# Editing a nanobody against a coil-containing protein

The starting design was a 120-residue nanobody (VHH) that could not be placed reliably on its target, a coil-containing protein. All structures and binding outcomes here came from computation, and none was measured in an experiment.

Target sequence: MATEIKGESMIKVDLQKAKALAHGVRRAKRTEKFAPLDIKATIPGEAVEAENQRQVIRETDQAAQLLIDDAVDVDELKQTLNSL

Starting nanobody: QVQLVESGGGMVQPGGSLRLSCAASGFSFILYAMSWVRRAPGKGPEWVSTIRPFRSTTDYADSVKGRFTISRDNAKNTLYLQMNSLKPEDTALYYCAKGPPPNPYLPDYWGQGTQVTVSS

The two are predicted to dock like this:
Amino acid sequence: MATEIKGESMIKVDLQKAKALAHGVRRAKRTEKFAPLDIKATIPGEAVEAENQRQVIRETDQAAQLLIDDAVDVDELKQTLNSL
Amino acid sequence: QVQLVESGGGMVQPGGSLRLSCAASGFSFILYAMSWVRRAPGKGPEWVSTIRPFRSTTDYADSVKGRFTISRDNAKNTLYLQMNSLKPEDTALYYCAKGPPPNPYLPDYWGQGTQVTVSS
Repeated sequence: MATEIKGESMIKVDLQKAKALAHGVRRAKRTEKFAPLDIKATIPGEAVEAENQRQVIRETDQAAQLLIDDAVDVDELKQTLNSL
Repeated sequence: QVQLVESGGGMVQPGGSLRLSCAASGFSFILYAMSWVRRAPGKGPEWVSTIRPFRSTTDYADSVKGRFTISRDNAKNTLYLQMNSLKPEDTALYYCAKGPPPNPYLPDYWGQGTQVTVSS
């Protein structure tokens, strides 16, 4: 019996690993964006705008997290990360 | 500043077609599910259709399924609704809506709307 190995299970393993790496990149970008705003949030006169900007970052991060979780291929992961 | 600007509405006869457009700016369009919502005279908002950030899925209200087609052009940050076989009951103000996490189908922002009037 000839054995032809289909790569279907290899494809699923690769995508799951790619999602884990994408979440790492997502979290690193979030941390980098928060750092200067955390400082500005302690300054009277700058705090309101800094908090508004932090909220935009939180929303964007949450949207990206959901898209990475729901991605069906690497192209969707790449497009998600490139928008961050 | 999130901005959603709808266009393409007008008056048509029953059985006619219209194509609505929604120009989006001020947010990362590709990351968000986008929806069309309509409000007929004297009624509350009615969900019409949703498209996920990538072209993997679309979803429609039963009343428009088979007649309306939602699409998006991520390069132009533009959402579309192709409306065919229009009926008088489709008369409404149509809004483009942005769907944020944690519930991408519950919009948090929509534009001024574009009027669609279907009358004989």

Residues are numbered sequentially along each chain, without an antibody numbering scheme. Every edit was made in the nanobody's binding loops, CDR1, CDR2 and CDR3.

## Serine 28 to asparagine, phenylalanine 54 to aspartate, proline 101 to glutamine

With one edit in each loop, this candidate scored below the start. It enlarged a polar side chain in CDR1, exchanged an aromatic ring for a negative charge in CDR2 and freed the backbone in CDR3. Neither design had a dependable pose, so contacts could not explain the difference.

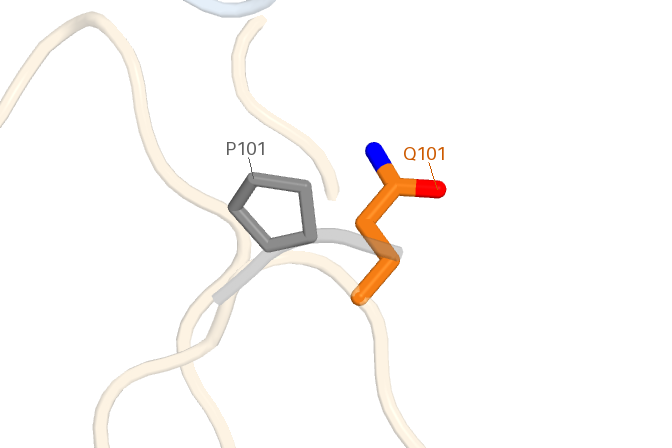
Proline 101 to glutamine, with the old binder laid onto the new pose; close-ups show old side chains in gray, new ones in orange and target residues in blue, though none is near enough here. Throughout, dashed lines are the polar contacts of just the one model drawn; a bond that most other predictions lack is treated as absent in the text.

## Isoleucine 30 to tyrosine

Tyrosine at this CDR1 position underperformed the start in silico. A branched hydrocarbon became a larger ring bearing a hydroxyl, but the nanobody's placement stayed uncertain and offered no structural explanation. The start remained the best design so far.

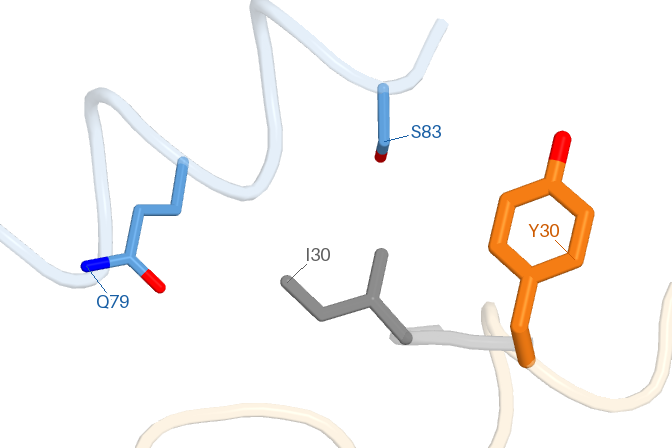
Isoleucine 30 to tyrosine, with target Gln79 and Ser83.

## Proline 100 to glycine

With glycine here in CDR3, the modelled interface improved greatly, and the edit was carried forward. The nanobody now took a defined pose, although Gly100 itself made no consistent contact with the target. Proline restricts the backbone, whereas glycine permits unusually many conformations, so the edit may have let neighbouring loop residues settle against the target.

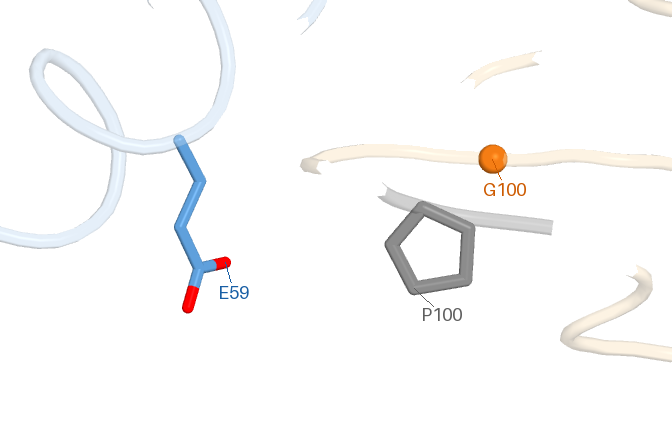
Proline 100 to glycine, with target Glu59.

## Arginine 52 to asparagine, arginine 55 to leucine, proline 101 to tyrosine

These edits were predicted to impair binding severely. In CDR2, Arg52 had formed a salt bridge with target Asp70, while Arg55 had paired with target Glu76 and rested against Val72. Pro101 in CDR3 had touched target Glu59. No reliable pose remained. Removing two positive charges that faced acidic residues was a plausible cause, though the bulky tyrosine could also have contributed.

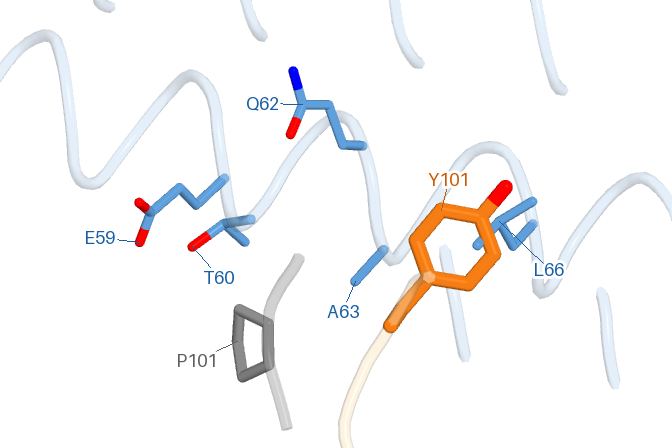
Proline 101 to tyrosine, laid onto the earlier design's pose, with target Glu59, Gln62, Ala63 and Leu66.

## Leucine 31 to threonine, proline 102 to lysine, proline 104 to tyrosine

This candidate scored far below the best design so far and could not be positioned with confidence. Leu31 in CDR1 had lain against target Leu67 and Ser83. In CDR3, Pro102 had touched target Glu59 and Gln62 and shared a backbone hydrogen bond with Ala63, while Pro104 had covered target Ala63, Leu66 and Leu67. Polar, charged and bulky replacements may together have spoiled this close fit along a target helix.

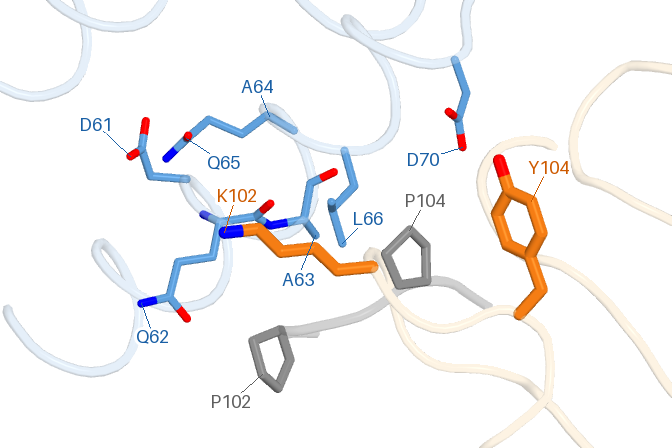
Proline 102 to lysine and proline 104 to tyrosine, laid onto the earlier design's pose, with target Gln62, Ala63, Leu66 and Asp70.

## Isoleucine 30 to leucine, tyrosine 32 to phenylalanine, threonine 57 to arginine

The combination outperformed the best design so far in silico, and all three edits were kept. In CDR1, Leu30 settled against target Gln79, which isoleucine had only grazed. Phe32, lacking tyrosine's hydroxyl, met the nonpolar target Ala63, and the long Arg57 in CDR2 reached target Asp70 to form a salt bridge. Neither Tyr32 nor Thr57 had held a lasting contact.

The pose also shifted. Binder Ser28 gained a hydrogen bond to the backbone of target Ser83, Leu31 reached target Thr80, and Phe54 reached target Leu67. Meanwhile, binder Pro102 let go of target Gln62 and Ala63, and Asn103 left target Leu66. The gain could not be assigned to any single edit.

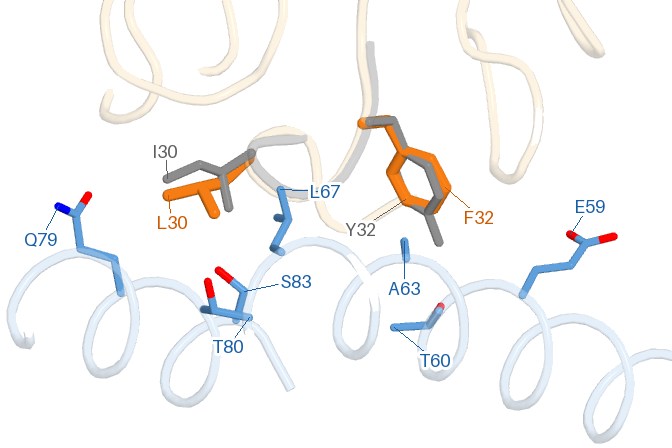
Isoleucine 30 to leucine and tyrosine 32 to phenylalanine, with the old binder laid onto the new pose beside target Ala63, Leu67, Gln79 and Ser83.

## Phenylalanine 32 to tyrosine, phenylalanine 54 to isoleucine, proline 101 to isoleucine

The modelled interface deteriorated sharply under these edits, leaving no trustworthy pose. Phe32 had contacted target Ala63, Phe54 had spanned target Leu67, Glu76 and Gln79, and Pro101 had lain along target Gln62, Ala63 and Leu66. Packing residues in all three loops changed at once, so their effects could not be separated.

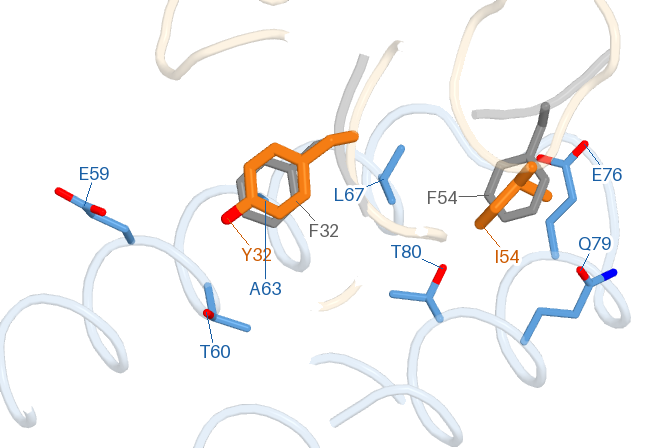
Phenylalanine 54 to isoleucine and phenylalanine 32 to tyrosine, with target Ala63, Leu67, Glu76 and Gln79.

## Phenylalanine 54 to glutamate, arginine 55 to tryptophan, arginine 57 to leucine

This reworked CDR2 underperformed badly in silico, and its placement became uncertain. Arg55 had formed salt bridges with target Asp70 and Glu76, hydrogen-bonded to the Asp70 backbone and leaned on Val72. Arg57 had also paired with target Asp70. Removing both charges while replacing the Phe54 ring with an acid probably left the loop ill suited to this negative patch.

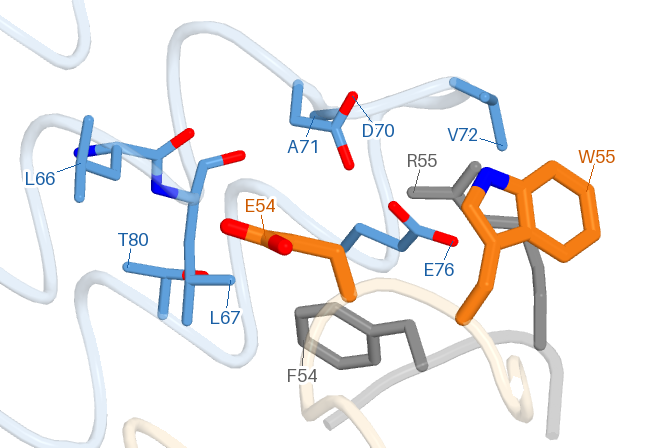
Phenylalanine 54 to glutamate and arginine 55 to tryptophan, laid onto the earlier design's pose, with target Leu67, Asp70, Val72 and Glu76.

## Arginine 55 to glutamate

Reversing this one charge was predicted to impair binding greatly, and no dependable pose emerged. Where arginine had attracted target Asp70 and Glu76, glutamate would be expected to repel both. Its carboxylate also could not donate the hydrogen bond to the target backbone.

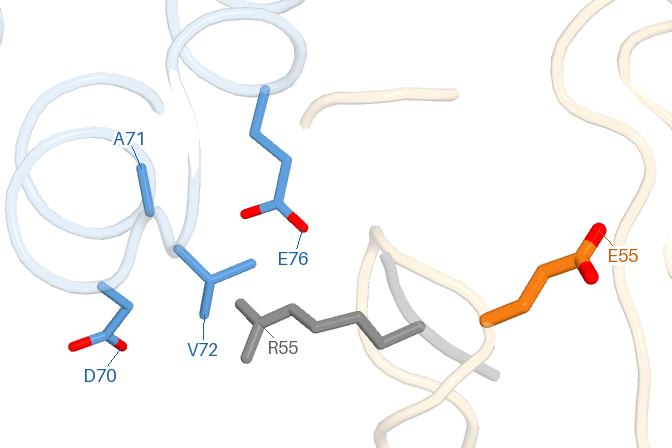
Arginine 55 to glutamate, with target Asp70, Ala71, Val72 and Glu76.

## Phenylalanine 54 to isoleucine

On its own, isoleucine here scored far below the best design so far, showing that this part of the earlier triple edit was enough to unsettle the pose. Although hydrophobic, the shorter, branched side chain probably could not span target Leu67, Glu76 and Gln79 as the flat ring had.

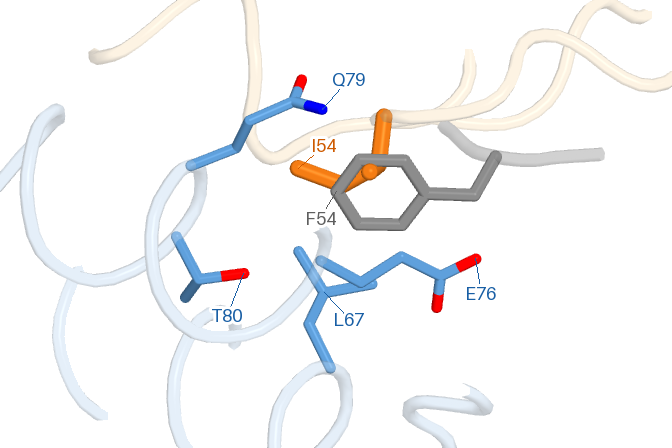
Phenylalanine 54 to isoleucine, with target Leu67, Glu76, Gln79 and Thr80.

## Phenylalanine 54 to tryptophan

With the larger aromatic side chain, the modelled interface deteriorated severely and the nanobody lost its defined placement. The space between target Leu67, Glu76 and Gln79 may have been too tight for a double ring. Aromatic character alone was apparently insufficient.

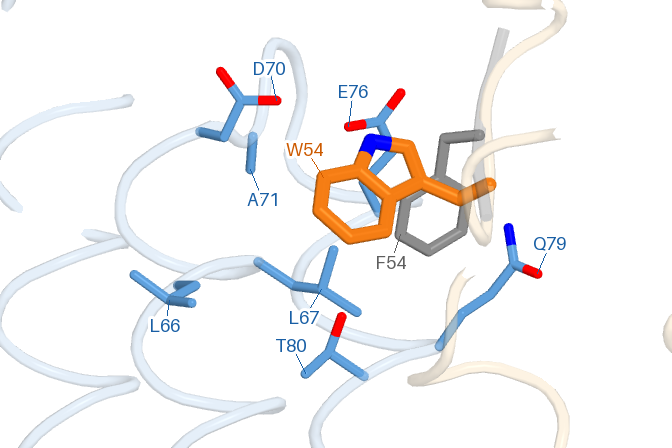
Phenylalanine 54 to tryptophan, laid onto the earlier design's pose, with target Leu67, Asp70, Glu76 and Gln79.

## Phenylalanine 54 to asparagine

Asparagine underperformed phenylalanine by a wide margin in silico and gave no credible pose. A small polar amide was probably a poor substitute for a ring that had covered target Leu67 and lain alongside Glu76 and Gln79.

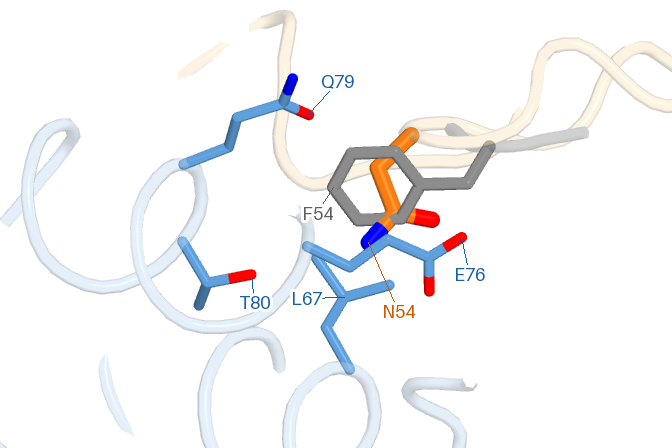
Phenylalanine 54 to asparagine, with target Leu67, Glu76, Gln79 and Thr80.

## Serine 28 to tyrosine, leucine 30 to isoleucine, leucine 31 to phenylalanine

These CDR1 edits scored below the best design so far. Tyr28 kept the hydrogen bond to the target Ser83 backbone and added contact with Thr60. Ile30 left target Gln79 and only brushed Ser83. Phe31 retained target Ser83 but traded Leu67 and Thr80 for Thr60, Ala64 and Leu84.

Elsewhere, Phe32 gained target Glu59, Phe54 exchanged target Glu76 for Ser83, and Arg55 lost both its bonds to target Asp70. The bulkier CDR1 may have gained its new packing at the expense of more valuable CDR2 interactions.

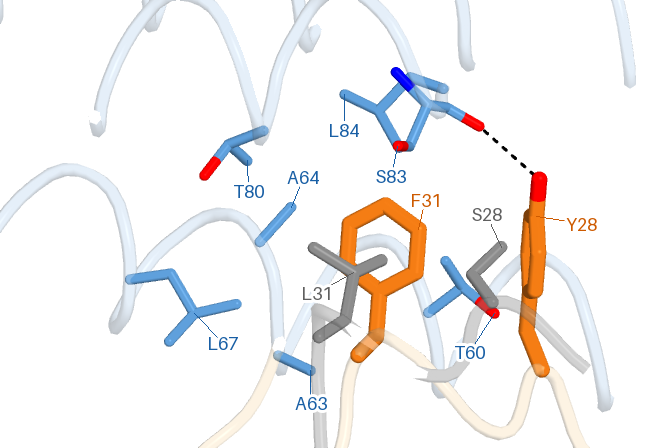
Leucine 31 to phenylalanine and serine 28 to tyrosine, with target Thr60, Ala64, Leu67, Ser83 and Leu84.

## Arginine 57 to tryptophan

This CDR2 edit was predicted to impair binding heavily. The salt bridge with target Asp70 disappeared, tryptophan found no stable partner, and binder Pro101 lost contact with target Ala63. The position appeared to benefit from a positive charge that bulk could not replace.

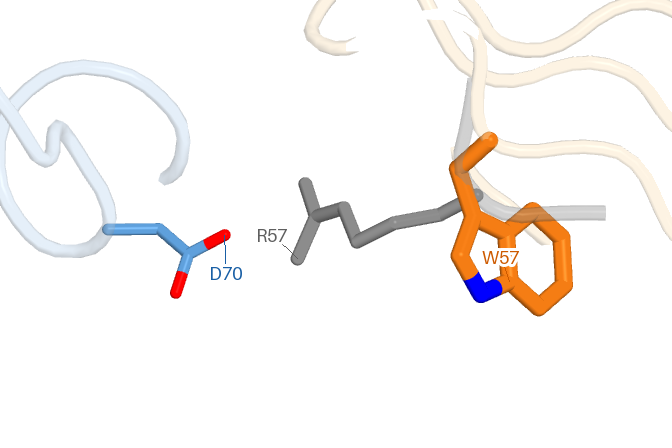
Arginine 57 to tryptophan, with target Asp70.

## Proline 102 to threonine

The modelled interface improved with threonine in CDR3, and this candidate became the best design so far. Pro102 had lacked a persistent contact since the pose shifted, whereas Thr102 rested against target Gln62 and Leu66. Neighbouring Pro101 gave up target Gln62 and Ala63. A less constrained backbone may have let the loop sit more comfortably along the helix.

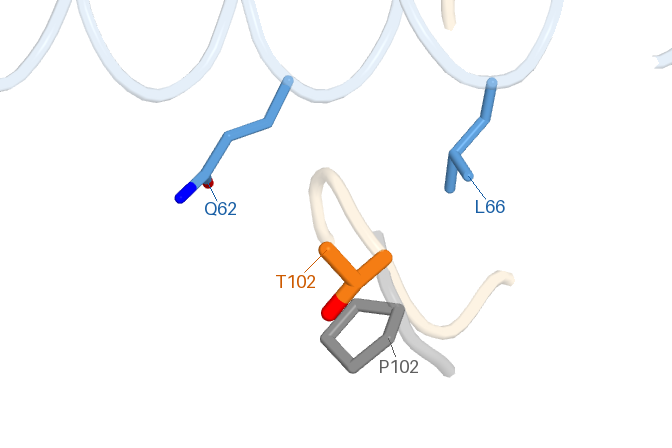
Proline 102 to threonine, with target Gln62 and Leu66.

## Phenylalanine 54 to valine

The valine candidate scored far below the best design so far. Val54 still touched target Leu67 and Glu76 but no longer reached Gln79, and binder Arg55 and Arg57 both lost their salt bridges with target Asp70. This suggested that the ring helped position the charged residues around it, besides filling space.

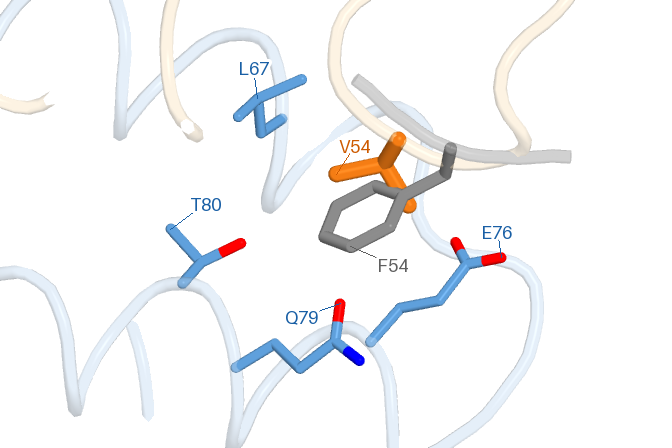
Phenylalanine 54 to valine, with target Leu67, Glu76, Gln79 and Thr80.

## Serine 28 to arginine, leucine 31 to tyrosine, arginine 55 to isoleucine

Together, these edits underperformed drastically in silico and left the pose unresolved. Ser28 had bonded to the target Ser83 backbone, Leu31 had nestled among target Ala64, Leu67, Thr80 and Ser83, and Arg55 had linked target Asp70 and Glu76. Crowding in CDR1 and lost charge in CDR2 were both plausible causes.

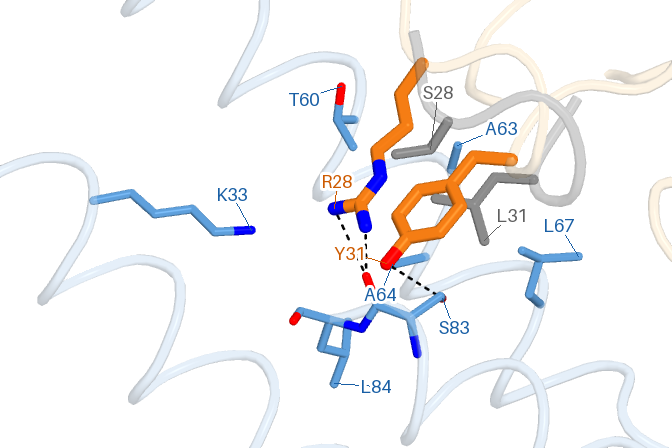
Leucine 31 to tyrosine and serine 28 to arginine, with target Lys33, Ala64, Leu67 and Ser83.

## Arginine 55 to tryptophan

Made alone, this edit caused the modelled interface to deteriorate steeply. Trp55 held none of arginine's contacts with target Asp70, Val72 or Glu76, and binder Arg57 lost its salt bridge with target Asp70 as well. Arg55 therefore seemed to help hold its neighbour in place.

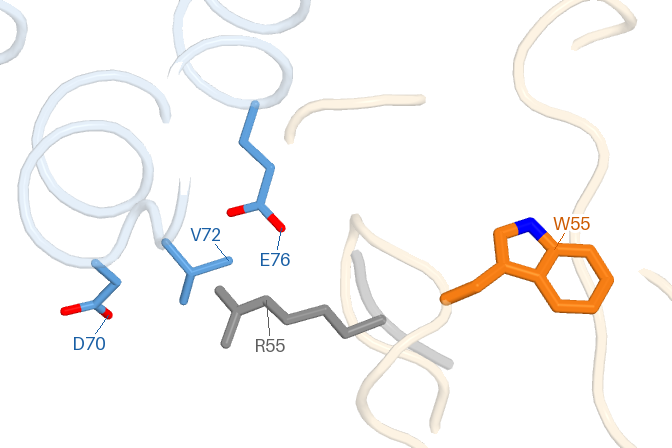
Arginine 55 to tryptophan, with target Asp70, Val72 and Glu76.

## Serine 28 to glycine, proline 53 to serine, arginine 55 to histidine

This set was predicted to impair binding. Gly28 lost the hydrogen bond to target Ser83, while Ser53 in CDR2 touched target Leu67 as proline had. His55 contacted target Val72 and hydrogen-bonded to Glu76, but the salt bridges from binder positions 55 and 57 were gone. Histidine's partial replacement of arginine's contacts may explain why the decline was milder than in other candidates edited at 55.

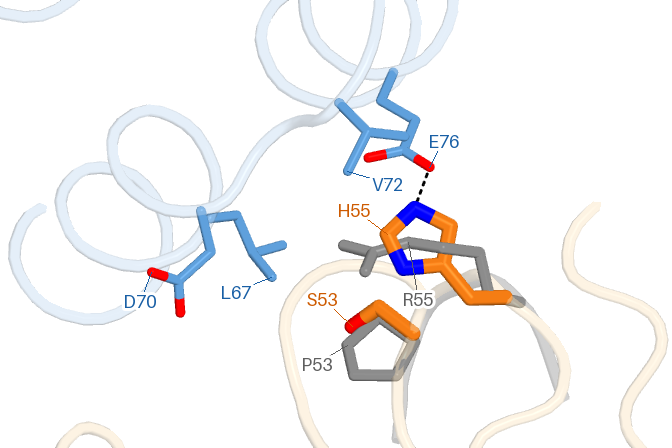
Arginine 55 to histidine and proline 53 to serine, with target Leu67, Asp70, Val72 and Glu76.

## The resulting design

The best design overall was the candidate that added proline 102 to threonine. It also carried isoleucine 30 to leucine, tyrosine 32 to phenylalanine, threonine 57 to arginine and proline 100 to glycine. It scored far above the start and had a confidently predicted interface.

Final nanobody: QVQLVESGGGMVQPGGSLRLSCAASGFSFLLFAMSWVRRAPGKGPEWVSTIRPFRSRTDYADSVKGRFTISRDNAKNTLYLQMNSLKPEDTALYYCAKGGPTNPYLPDYWGQGTQVTVSS

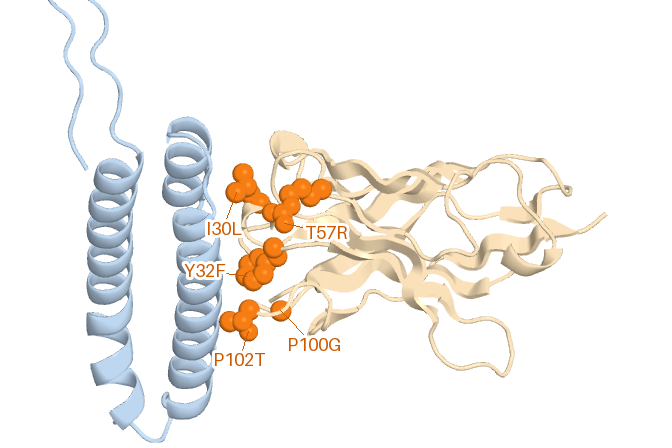
The whole final complex, with the target in pale blue, the binder in pale orange and side chains that differ from the start as orange spheres.

## What this target wants from a binder

The predictions favored a binder that covered the target's helical surface around Leu67 and brought positive charge to target Asp70 and Glu76. The clearest preferences lay in CDR2: arginines at 55 and 57 for those acids, and phenylalanine at 54 against target Leu67, Glu76 and Gln79, with binder Pro53 alongside.

In CDR1, the favored design used Ser28 for a hydrogen bond to the target backbone and Leu30, Leu31 and Phe32 for nonpolar packing, although most evidence there came from combined edits. In CDR3, the predictions preferred flexible glycine at 100 and compact threonine at 102, flanking a Pro101 that touched target Glu59. Binder Asp108 also lay near that acid, a possible repulsion left untested.

The predictions argued against smaller, larger or polar replacements at 54, against removing or reversing the charge at 55, and against trading Arg57 for a hydrophobic residue. More tentatively, they disfavored extra bulk at 28 and 31, where added contacts did not make up for those lost in CDR2.